Designing a nanobody against a cytoplasmic protein

Target, a cytoplasmic protein or one domain of it: MNYQGNEKMRDDVAEIANELYELWQKVERFEKEYGFNSTNLADRLAGRLVGTMGPKLAELNRFMADVDFQFQD

Starting nanobody, numbered sequentially along the chain: QVQLAESGGGLVQAGGSLRLSCAASGRGTEIKTMGWFRQAPGKERDFVAGIIWGSGSTYYADSVKGRFTITRDNYKNTLYLQMDSLKPEDTAVYYCKGHFLPIRAGMYIYVWGQGTLVTVSS

Here is the predicted structure of the unmutated complex.
């Protein structure tokens, strides 16, 4: 791990990765509340559909981590 | 939730030594890398030292190489920075930073500690 010369850029990458994780948590809560905990059929459908964003956000987060990894020695 | 807590900062005379600690806490997480950064008044936050948790490989900024030693304790999930031969220019708030893999979802997060002040007087 070597931050010299690239500290700001790598911090910016880390911030994007963290924001993707925070958004993933919001999607997870939405899916739980509407997709699993609601008795309303429309809520359950919306929650399950929105929940499919979860894996996509995880993939984007891992992409950002891979970008950061390219600058390790 | 992963949290980092630094300790060990304080006031020391030039030529003296301090040991900083950073305890990582959080259920269901894997530490990938950890490191120390510092910020002097009016300056940007600078890299000091880092460690790859699994291999134990270490890296140092040129300004501290030979004077500072980064180590880890796997059992306590704690990072250390031994600072020897301290100089007034080492005066800064020292931050611990970690790169973690929360086991849920296979995602990565980066966490900063709150910082600990080190003051080196001449």
């Amino acid at each position: 791990m070597n931050y010299q010369g690239n500290e700001k850029m790598r911090d910016d990458v880390a911030e994007i990765a963290n924001e993707l994780y925070e958004l993933w948590q919001k999607v997870e809560r939405f899916e739980k509340e509407y997709g699993f905990n609601s008795t309303n059929l429309a809520d359950r459908l919306a929650g399950r559909l929105v929940g499919t964003m979860g894996p996509k956000l995880a993939e984007l987060n891992r992409f950002m981590a891979d970008v950061d990894f390219q600058f390790q020695d | 939730q992963v949290q980092l807590a630094e300790s060990g900062g304080g006031l020391v005379q030039a030529g003296g030594s301090l040991r900083l600690s950073c305890a990582a806490s959080g259920r269901g997480t894997e530490i990938k890398t950890m490191g120390w950064f510092r910020q002097a008044p009016g300056k940007e936050r600078d890299f000091v030292a880092g460690i790859i948790w699994g291999s134990g490989s270490t890296y140092y900024a040129d300004s501290v190489k030979g004077r500072f030693t980064i180590t880890r304790d796997n059992y306590k999930n704690t990072l250390y920075l031994q600072m020897d031969s301290l100089k007034p220019e080492d005066t800064a708030v020292y931050y611990c930073k970690g790169h973690f893999l929360p086991i849920r979802a296979g995602m990565y997060i980066y966490v900063w500690g709150q910082g600990t002040l080190v003051t080196v007087s001449s």

All structures here are computer-generated, and the effects on binding are predicted from them rather than measured.

Mutant 1. Three neighbouring CDR3 residues change together, Y108Q, I109R and Y110L, and predicted binding is reduced. In the starting design, binder Y108 lies against target R62 and A65, with a backbone hydrogen bond to target N61, and binder I109 rests on target Y21. Binder Y110 covers target A14, A17 and D68 and hydrogen bonds to target N18 and D68. The mutant cannot be placed reliably on the target. Losing two rings and burdening a hydrophobic site with a charge could each contribute, but the effects cannot be separated. The starting design remains the parent sequence.

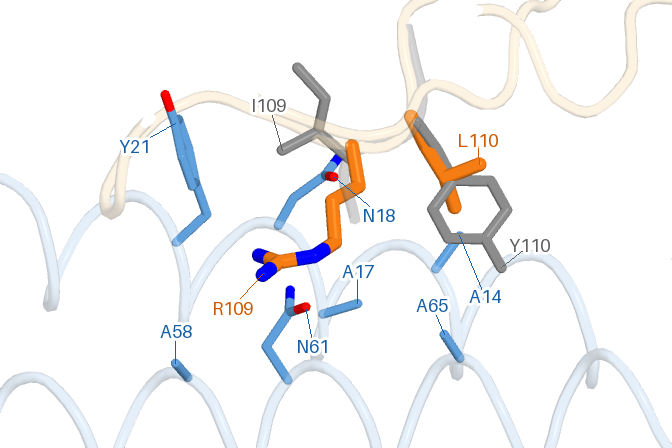
Y110L and I109R laid onto the parent's pose near target A14, A17, N18 and Y21, with old side chains in gray, new ones in orange and target residues in blue. Only one of the repeated predictions is pictured each time, with dashes for its possible hydrogen bonds; only those that persist from model to model count as bonds in the text.

Mutant 2. With T33P in CDR1, the nanobody is expected to be a weaker binder. Binder T33 touches target M1 in the parent, while the proline version has no dependable pose. Proline removes a backbone NH and restricts the chain's angles, so the cost may come from disturbing the binder's local structure more than from losing that contact. The change is dropped.

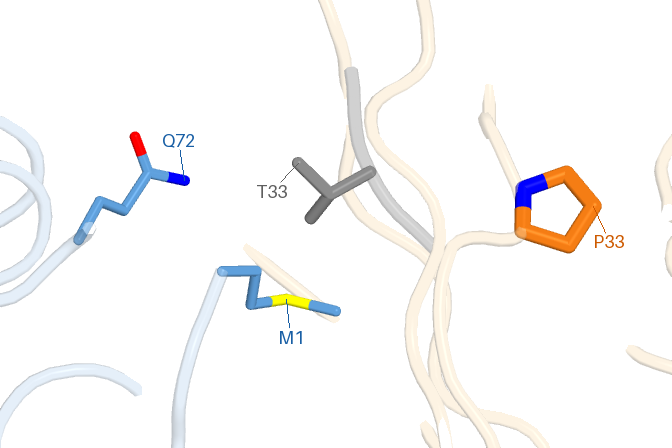
T33P laid onto the parent's pose, near target M1 and Q72.

Mutant 3. Y59R in CDR2 and Y110F in CDR3 leave predicted binding essentially unchanged. Binder Y59 only grazes target M1, whereas arginine forms a salt bridge with target D73 but also approaches the like charge of target R10. Binder F110 keeps the contacts with target A14, A17 and D68 and the backbone hydrogen bond to target N18, losing the hydrogen bond to D68. The ring may therefore matter more than its hydroxyl, although a gain at one position could mask a loss at the other. The parent sequence stays.

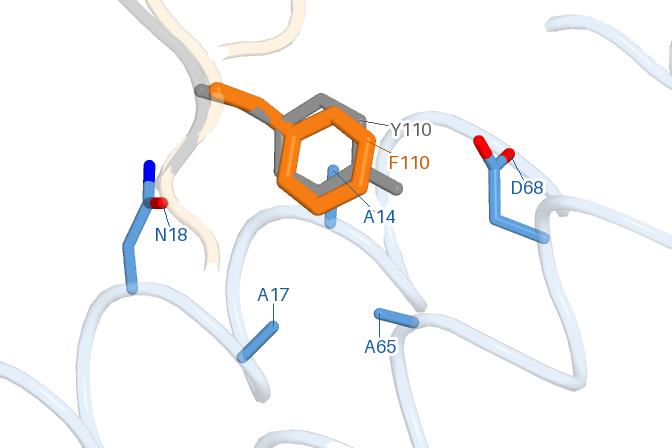
Y110F beside target A14, A17, N18, A65 and D68.

Mutant 4. The single change I109T reduces predicted binding. Binder I109 sits against the ring of target Y21, and with threonine the model no longer settles on a pose. Both side chains branch at the beta carbon, but threonine is smaller and carries a hydroxyl. This suggests that the position needs more of isoleucine's nonpolar surface than threonine can supply, and I109 is retained.

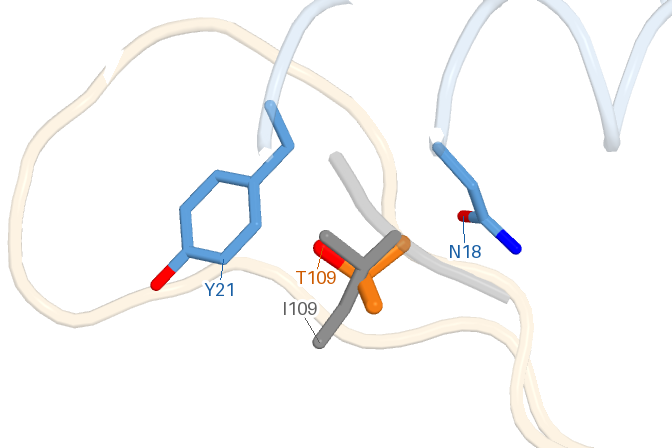
I109T laid onto the parent's pose, near target N18 and Y21.

Mutant 5. T33H is paired with Y59V, and predicted binding holds about level. Histidine gives up binder T33's contact with target M1 and only brushes target Y3 and Q72. Meanwhile, binder V59 makes fuller contact with M1 than tyrosine does. One contact may simply stand in for the other. Threonine is evidently not essential at binder position 33 in this combination, which fits a backbone explanation for the proline result. Neither change is kept.

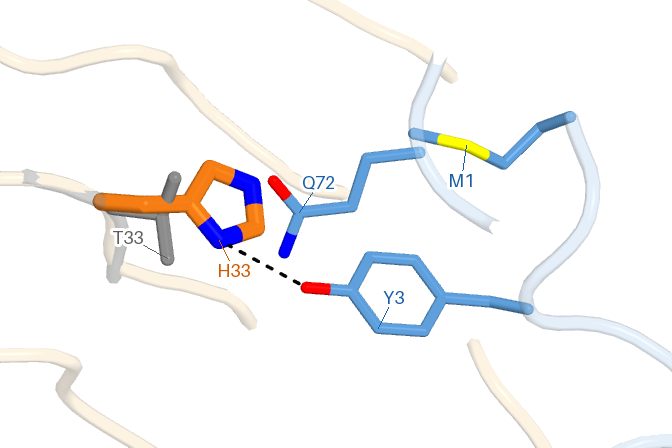
T33H with target M1, Y3 and Q72.

Mutant 6. K32R in CDR1 and H99I in CDR3 together improve predicted binding greatly. Neither original residue has a steady contact with the target, but both replacements lie against target F69. Binder Y108 now reaches F69 too, and binder Y59 meets target D73. Isoleucine offers a nonpolar surface to a phenyl ring, and arginine can lay its chain and flat charged end against one. Enclosing F69 plausibly explains the gain, though the credit cannot be divided between the changes. This mutant becomes the parent sequence.

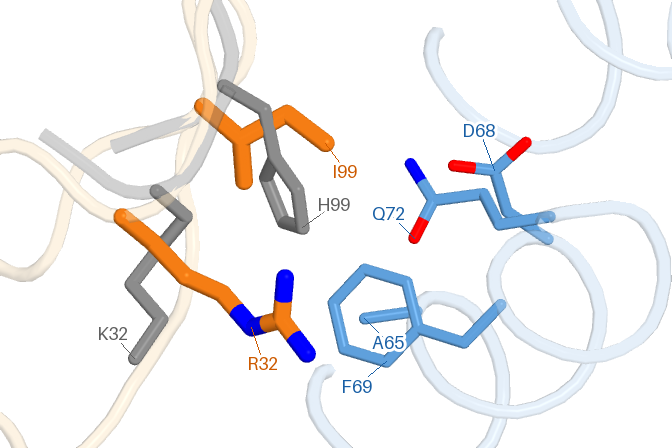
H99I and K32R with target A65, D68, F69 and Q72.

Mutant 7. I52R in CDR2 gives a nanobody expected to be a stronger binder. Binder I52 has no lasting contact with the target, while the longer, positively charged arginine forms a salt bridge with target D73, the last residue of the chain shown. With only one change made, the gain belongs to this arginine, probably because it supplies a polar partner to the target's acidic tail. It is carried into the new parent sequence.

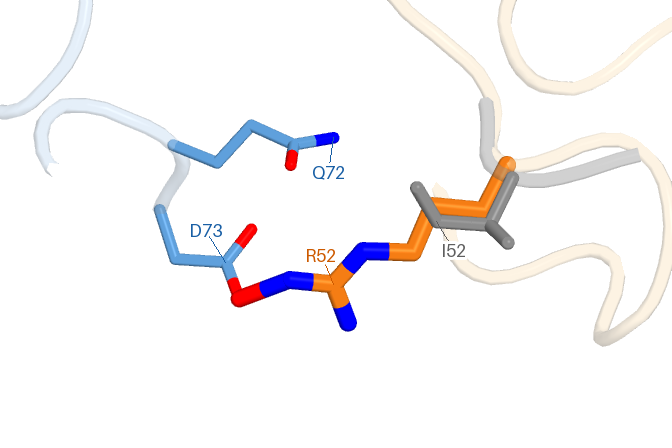
I52R beside target Q72 and D73.

Mutant 8. M107I and I109M exchange two CDR3 side chains, and predicted binding is sharply reduced. In the parent, binder M107 nestles among target Y21, W24, A58 and N61, with binder I109 also against Y21. The mutant has no trustworthy pose. Since the amino acid composition is identical, hydrophobicity alone cannot be enough. Flexible, unbranched methionine may fit between the target's helices where isoleucine cannot, or position 109 may need its branched shape. The exchange is discarded.

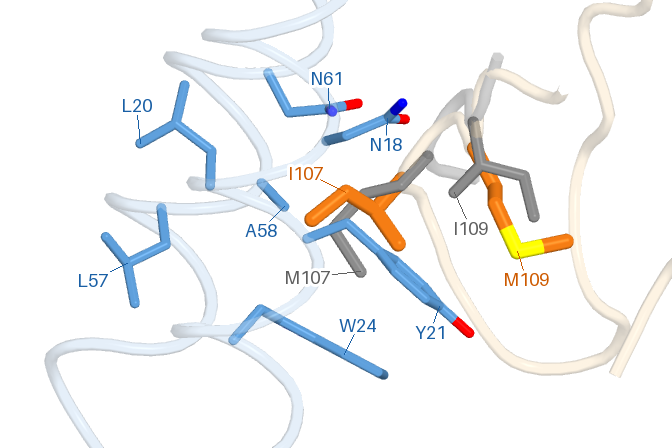
M107I and I109M near target Y21, W24, A58 and N61.

Mutant 9. Combining T33I, Y59E and M107N gives a much weaker predicted binder. In the parent, binder T33 lightly touches target Y3 and Q72, binder Y59 rests on target D73, and binder M107 fills the site by target Y21 and W24. The model cannot position the mutant with confidence. Glutamate could repel D73, and short, polar asparagine seems a poor substitute for methionine among aromatic rings, but no change is tested alone. The parent sequence stands.

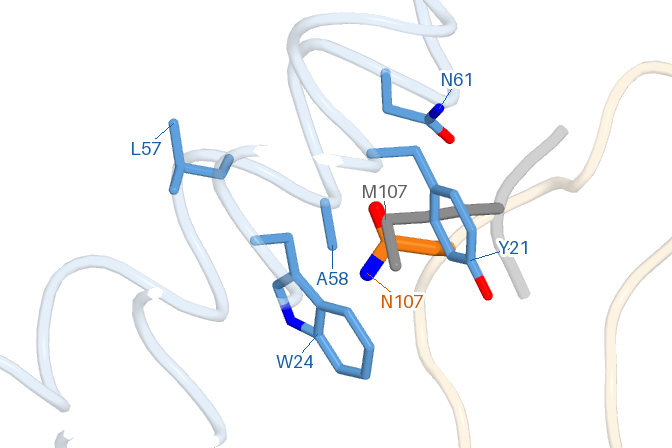
M107N near target Y21, W24, L57, A58 and N61.

Mutant 10. Predicted binding is about the same after S55D in CDR2. Neither serine nor aspartate makes a steady contact with the target, so the added negative charge appears to have nothing to attract or repel there. The change is not adopted.

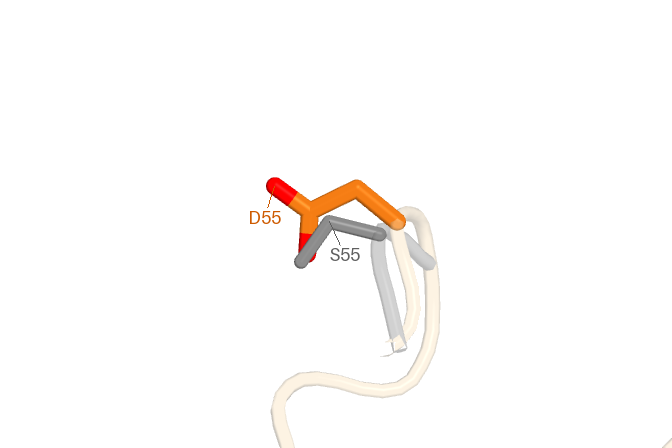
S55D, with no target residue close enough to be drawn.

Mutant 11. R52K, I109L and Y110A are made together, and predicted binding falls steeply. The parent uses binder R52 for the salt bridge to target D73, binder I109 against target Y21, and binder Y110 across target A14, A17, N18 and D68. No reliable pose remains. Lysine preserves charge and leucine preserves size, whereas alanine removes a whole ring. That makes Y110A the obvious suspect, but the subtler changes are not cleared, and all three are set aside.

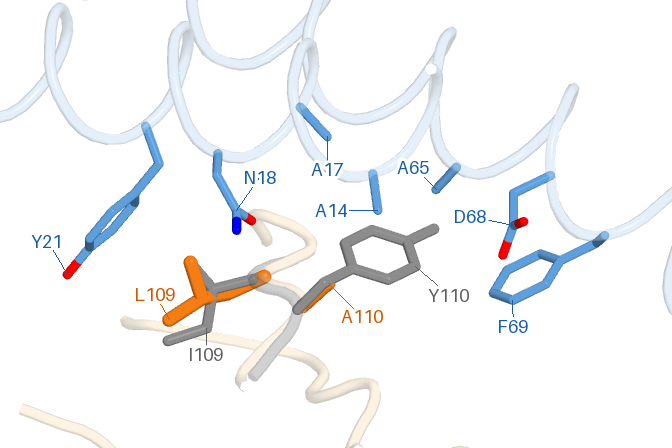
Y110A and I109L near target A14, A17, N18, Y21 and D68.

Mutant 12. The pair Y108F and Y110V is expected to bind far more weakly. Binder Y108 lies over target R62, A65 and F69 in the parent, and phenylalanine keeps the ring that could do the same. Valine, though nonpolar, is probably too short to cover binder Y110's site on target A14 and A17, and it has no hydroxyl for target D68. The mutant's pose is too uncertain to confirm this reading. Both tyrosines stay.

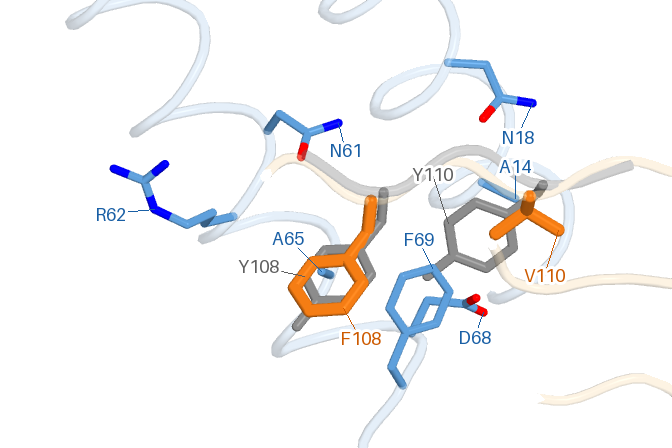
Y108F and Y110V near target A14, N18, R62, A65, D68 and F69.

Mutant 13. Y108F now accompanies Y110S, and predicted binding is again greatly reduced, with no convincing pose. Serine has a hydroxyl, but it sits too near the backbone to be a likely replacement for binder Y110's link to target D68. The poor results with small polar and nonpolar residues alike fit a need for a large ring at position 110. However, this mutant and the previous one share Y108F, which could also be costly. The parent sequence is unchanged.

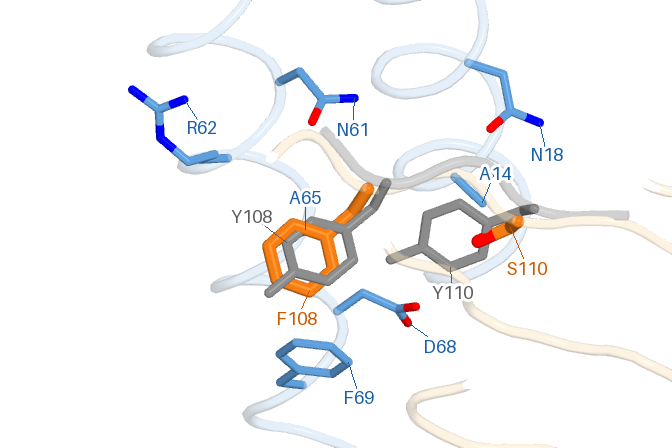
Y108F and Y110S near target A14, N18, R62, A65, D68 and F69.

Mutant 14. I31T in CDR1, with R104P and A105P in CDR3, improves predicted binding. Binder position 31 makes no steady target contact before or after. Binder R104 loses its contact with target W24 and its salt bridge to target E28, while binder P105 keeps alanine's contact with W24 and adds target Y21. Elsewhere, binder Y59 gains a contact with target Q72, and binder K97 a hydrogen bond to target Y3. Proline sits well against aromatic rings, and two in succession may stiffen the loop in a useful shape, though no single change can claim the gain. All three enter the parent sequence.

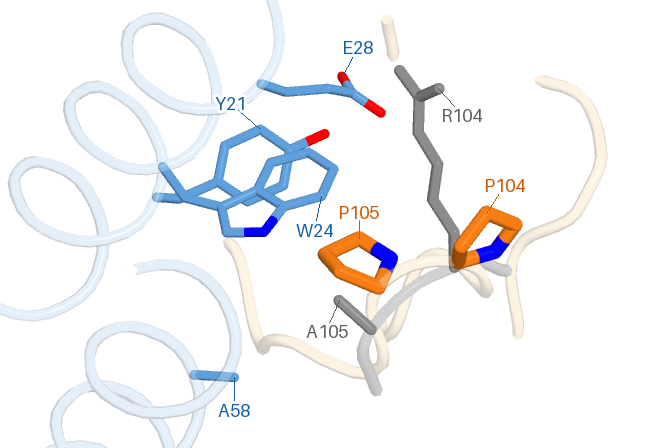
A105P and R104P with target Y21, W24, E28 and A58.

Mutant 15. P105H, I109V and Y110H produce a large drop in predicted binding. The parent's contacts at stake are binder P105 with target Y21 and W24, binder I109 with target Y21, and binder Y110 with target A14, A17, N18 and D68. The mutant cannot be placed with any certainty. Histidine lacks proline's rigidity and is smaller and more polar than tyrosine, while valine trims a carbon from isoleucine. Any of these could loosen the fit, and none is kept.

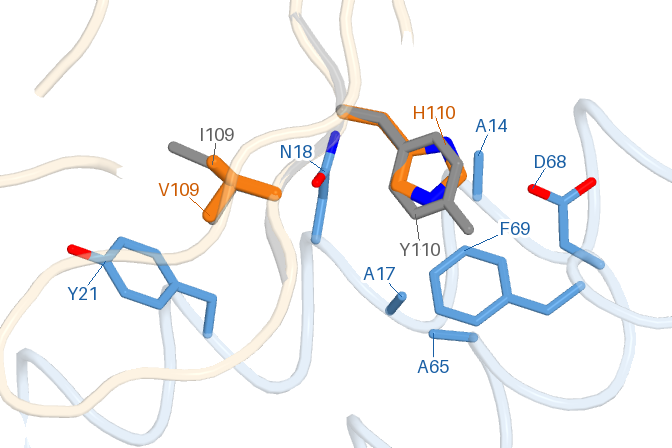
Y110H and I109V laid onto the parent's pose, near target A14, A17, N18, Y21 and D68.

Mutant 16. T29V in CDR1 makes no real difference to predicted binding. It replaces a hydroxyl with a methyl group at a binder position that has no steady target contact in either form. Extra hydrophobicity seems to achieve little without a surface to meet, and the parent sequence keeps threonine.

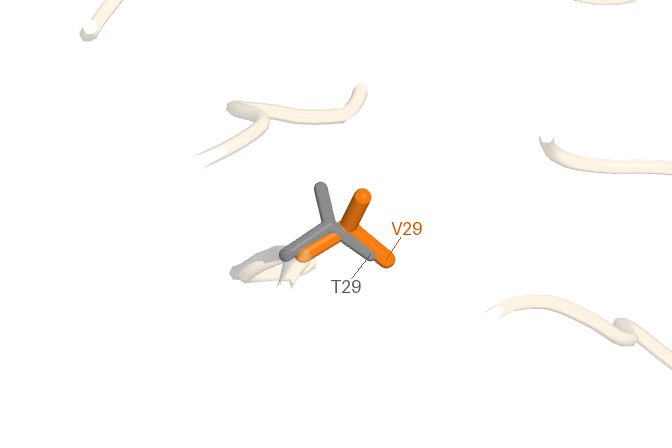
T29V, with no target residue near enough to be drawn.

Mutant 17. With S55D and P102I, the nanobody is expected to be a stronger binder. Binder position 55 still has no steady target contact, and S55D alone was neutral in an earlier parent, so P102I is the likelier cause. Both proline and isoleucine at binder position 102 touch target Y21, and binder P105 actually loses its contact with that ring. The contacts thus do not explain the gain, though isoleucine may cover Y21 better or let the loop relax. Both changes pass into the parent sequence.

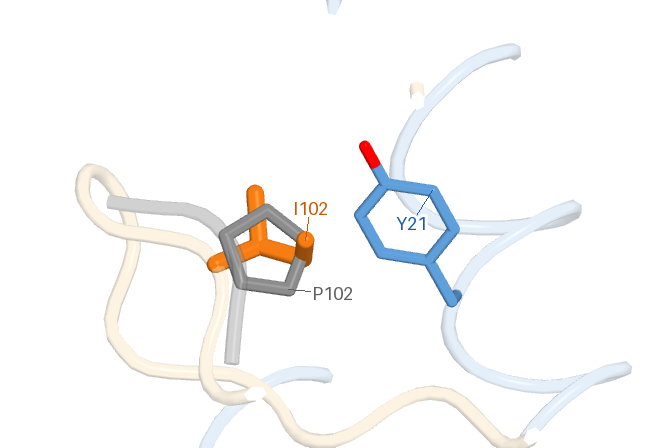
P102I beside target Y21.

Mutant 18. Predicted binding is reduced by P105S. Serine preserves binder P105's contact with target W24 and even adds a backbone hydrogen bond to target R62, while binder R52 loses its hydrogen bond to the backbone of target Q72. An added hydrogen bond therefore does not guarantee a better design. Proline's rigid, nonpolar ring may suit the loop and the tryptophan better, and it is retained.

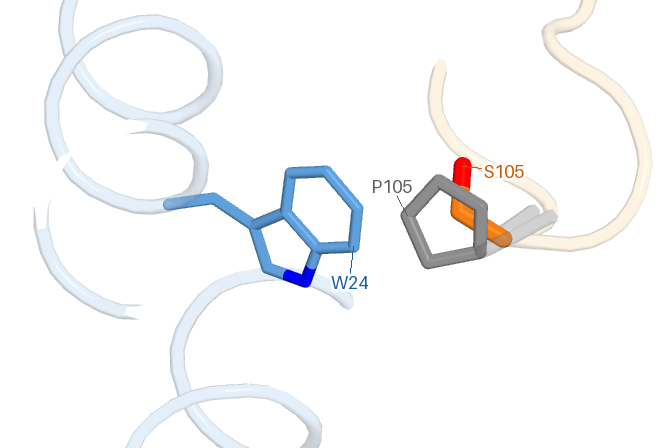
P105S beside target W24.

Mutant 19. R32M makes the nanobody a weaker predicted binder. Binder R32 lies against target F69, but methionine holds no steady target contact, and binder Y59 also loses touch with target Q72. Methionine is long and nonpolar, yet like the original lysine it fails to engage the ring. This points to arginine's flat guanidinium group as the useful feature, and R32 stays.

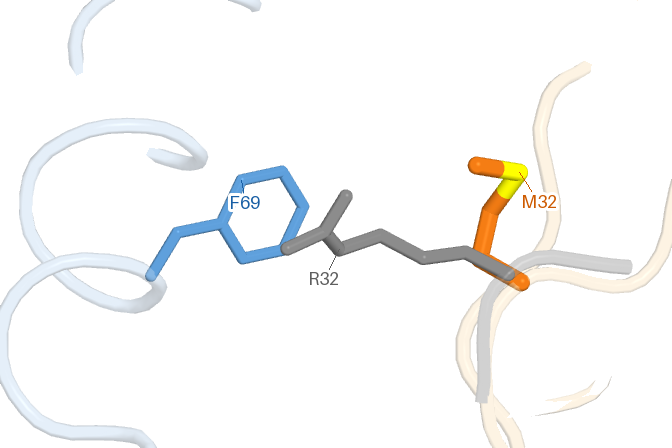
R32M near target F69.

The best design overall is mutant 17, which carries I31T, K32R, I52R, S55D, H99I, P102I, R104P and A105P. Its interface is modelled with confidence, and it is expected to be a much stronger binder than the starting nanobody.

Final sequence: QVQLAESGGGLVQAGGSLRLSCAASGRGTETRTMGWFRQAPGKERDFVAGIRWGDGSTYYADSVKGRFTITRDNYKNTLYLQMDSLKPEDTAVYYCKGIFLIIPPGMYIYVWGQGTLVTVSS

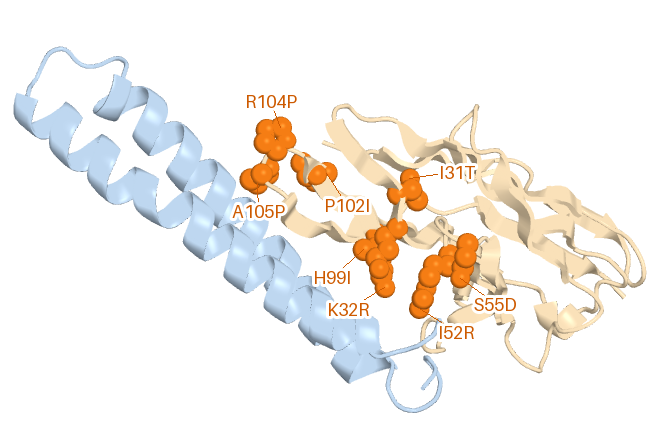
The whole final complex, with the target in pale blue, the binder in pale orange and the side chains that differ from the start as orange spheres.

The predictions favor a binder whose CDR3 fits closely against the target's helices. Around target Y21 and W24, they favor nonpolar side chains of particular shapes: binder I102, P105, M107 and I109. Binder Y108 covers target R62, A65 and F69, while the backbone of binder G106 and Y108 hydrogen bonds to target R62 and N61, respectively. Binder position 110 appears to need a large aromatic ring over target A14, A17 and D68, with tyrosine retained and phenylalanine tolerated in one paired change.

Toward the target's C-terminus, the predictions favor enclosing target F69 with binder R32 and I99. They also favor arginine at binder position 52, which first pairs with target D73 and in the final model hydrogen bonds to the backbone of target Q72, while binder Y59 rests on both residues. Near the other end of the target, its Y3 lies against binder framework residues F37 and F47 and hydrogen bonds with binder K97.

The changes to avoid, on these predictions, are small polar residues at binder positions 105 and 109, methionine at 32 and proline at 33. Replacing binder M107 or shrinking the ring at 110 also looks risky, although that evidence comes only from combined changes. The substitutions tried alone at binder positions 29 and 55, which make no steady target contact, offer no predicted gain.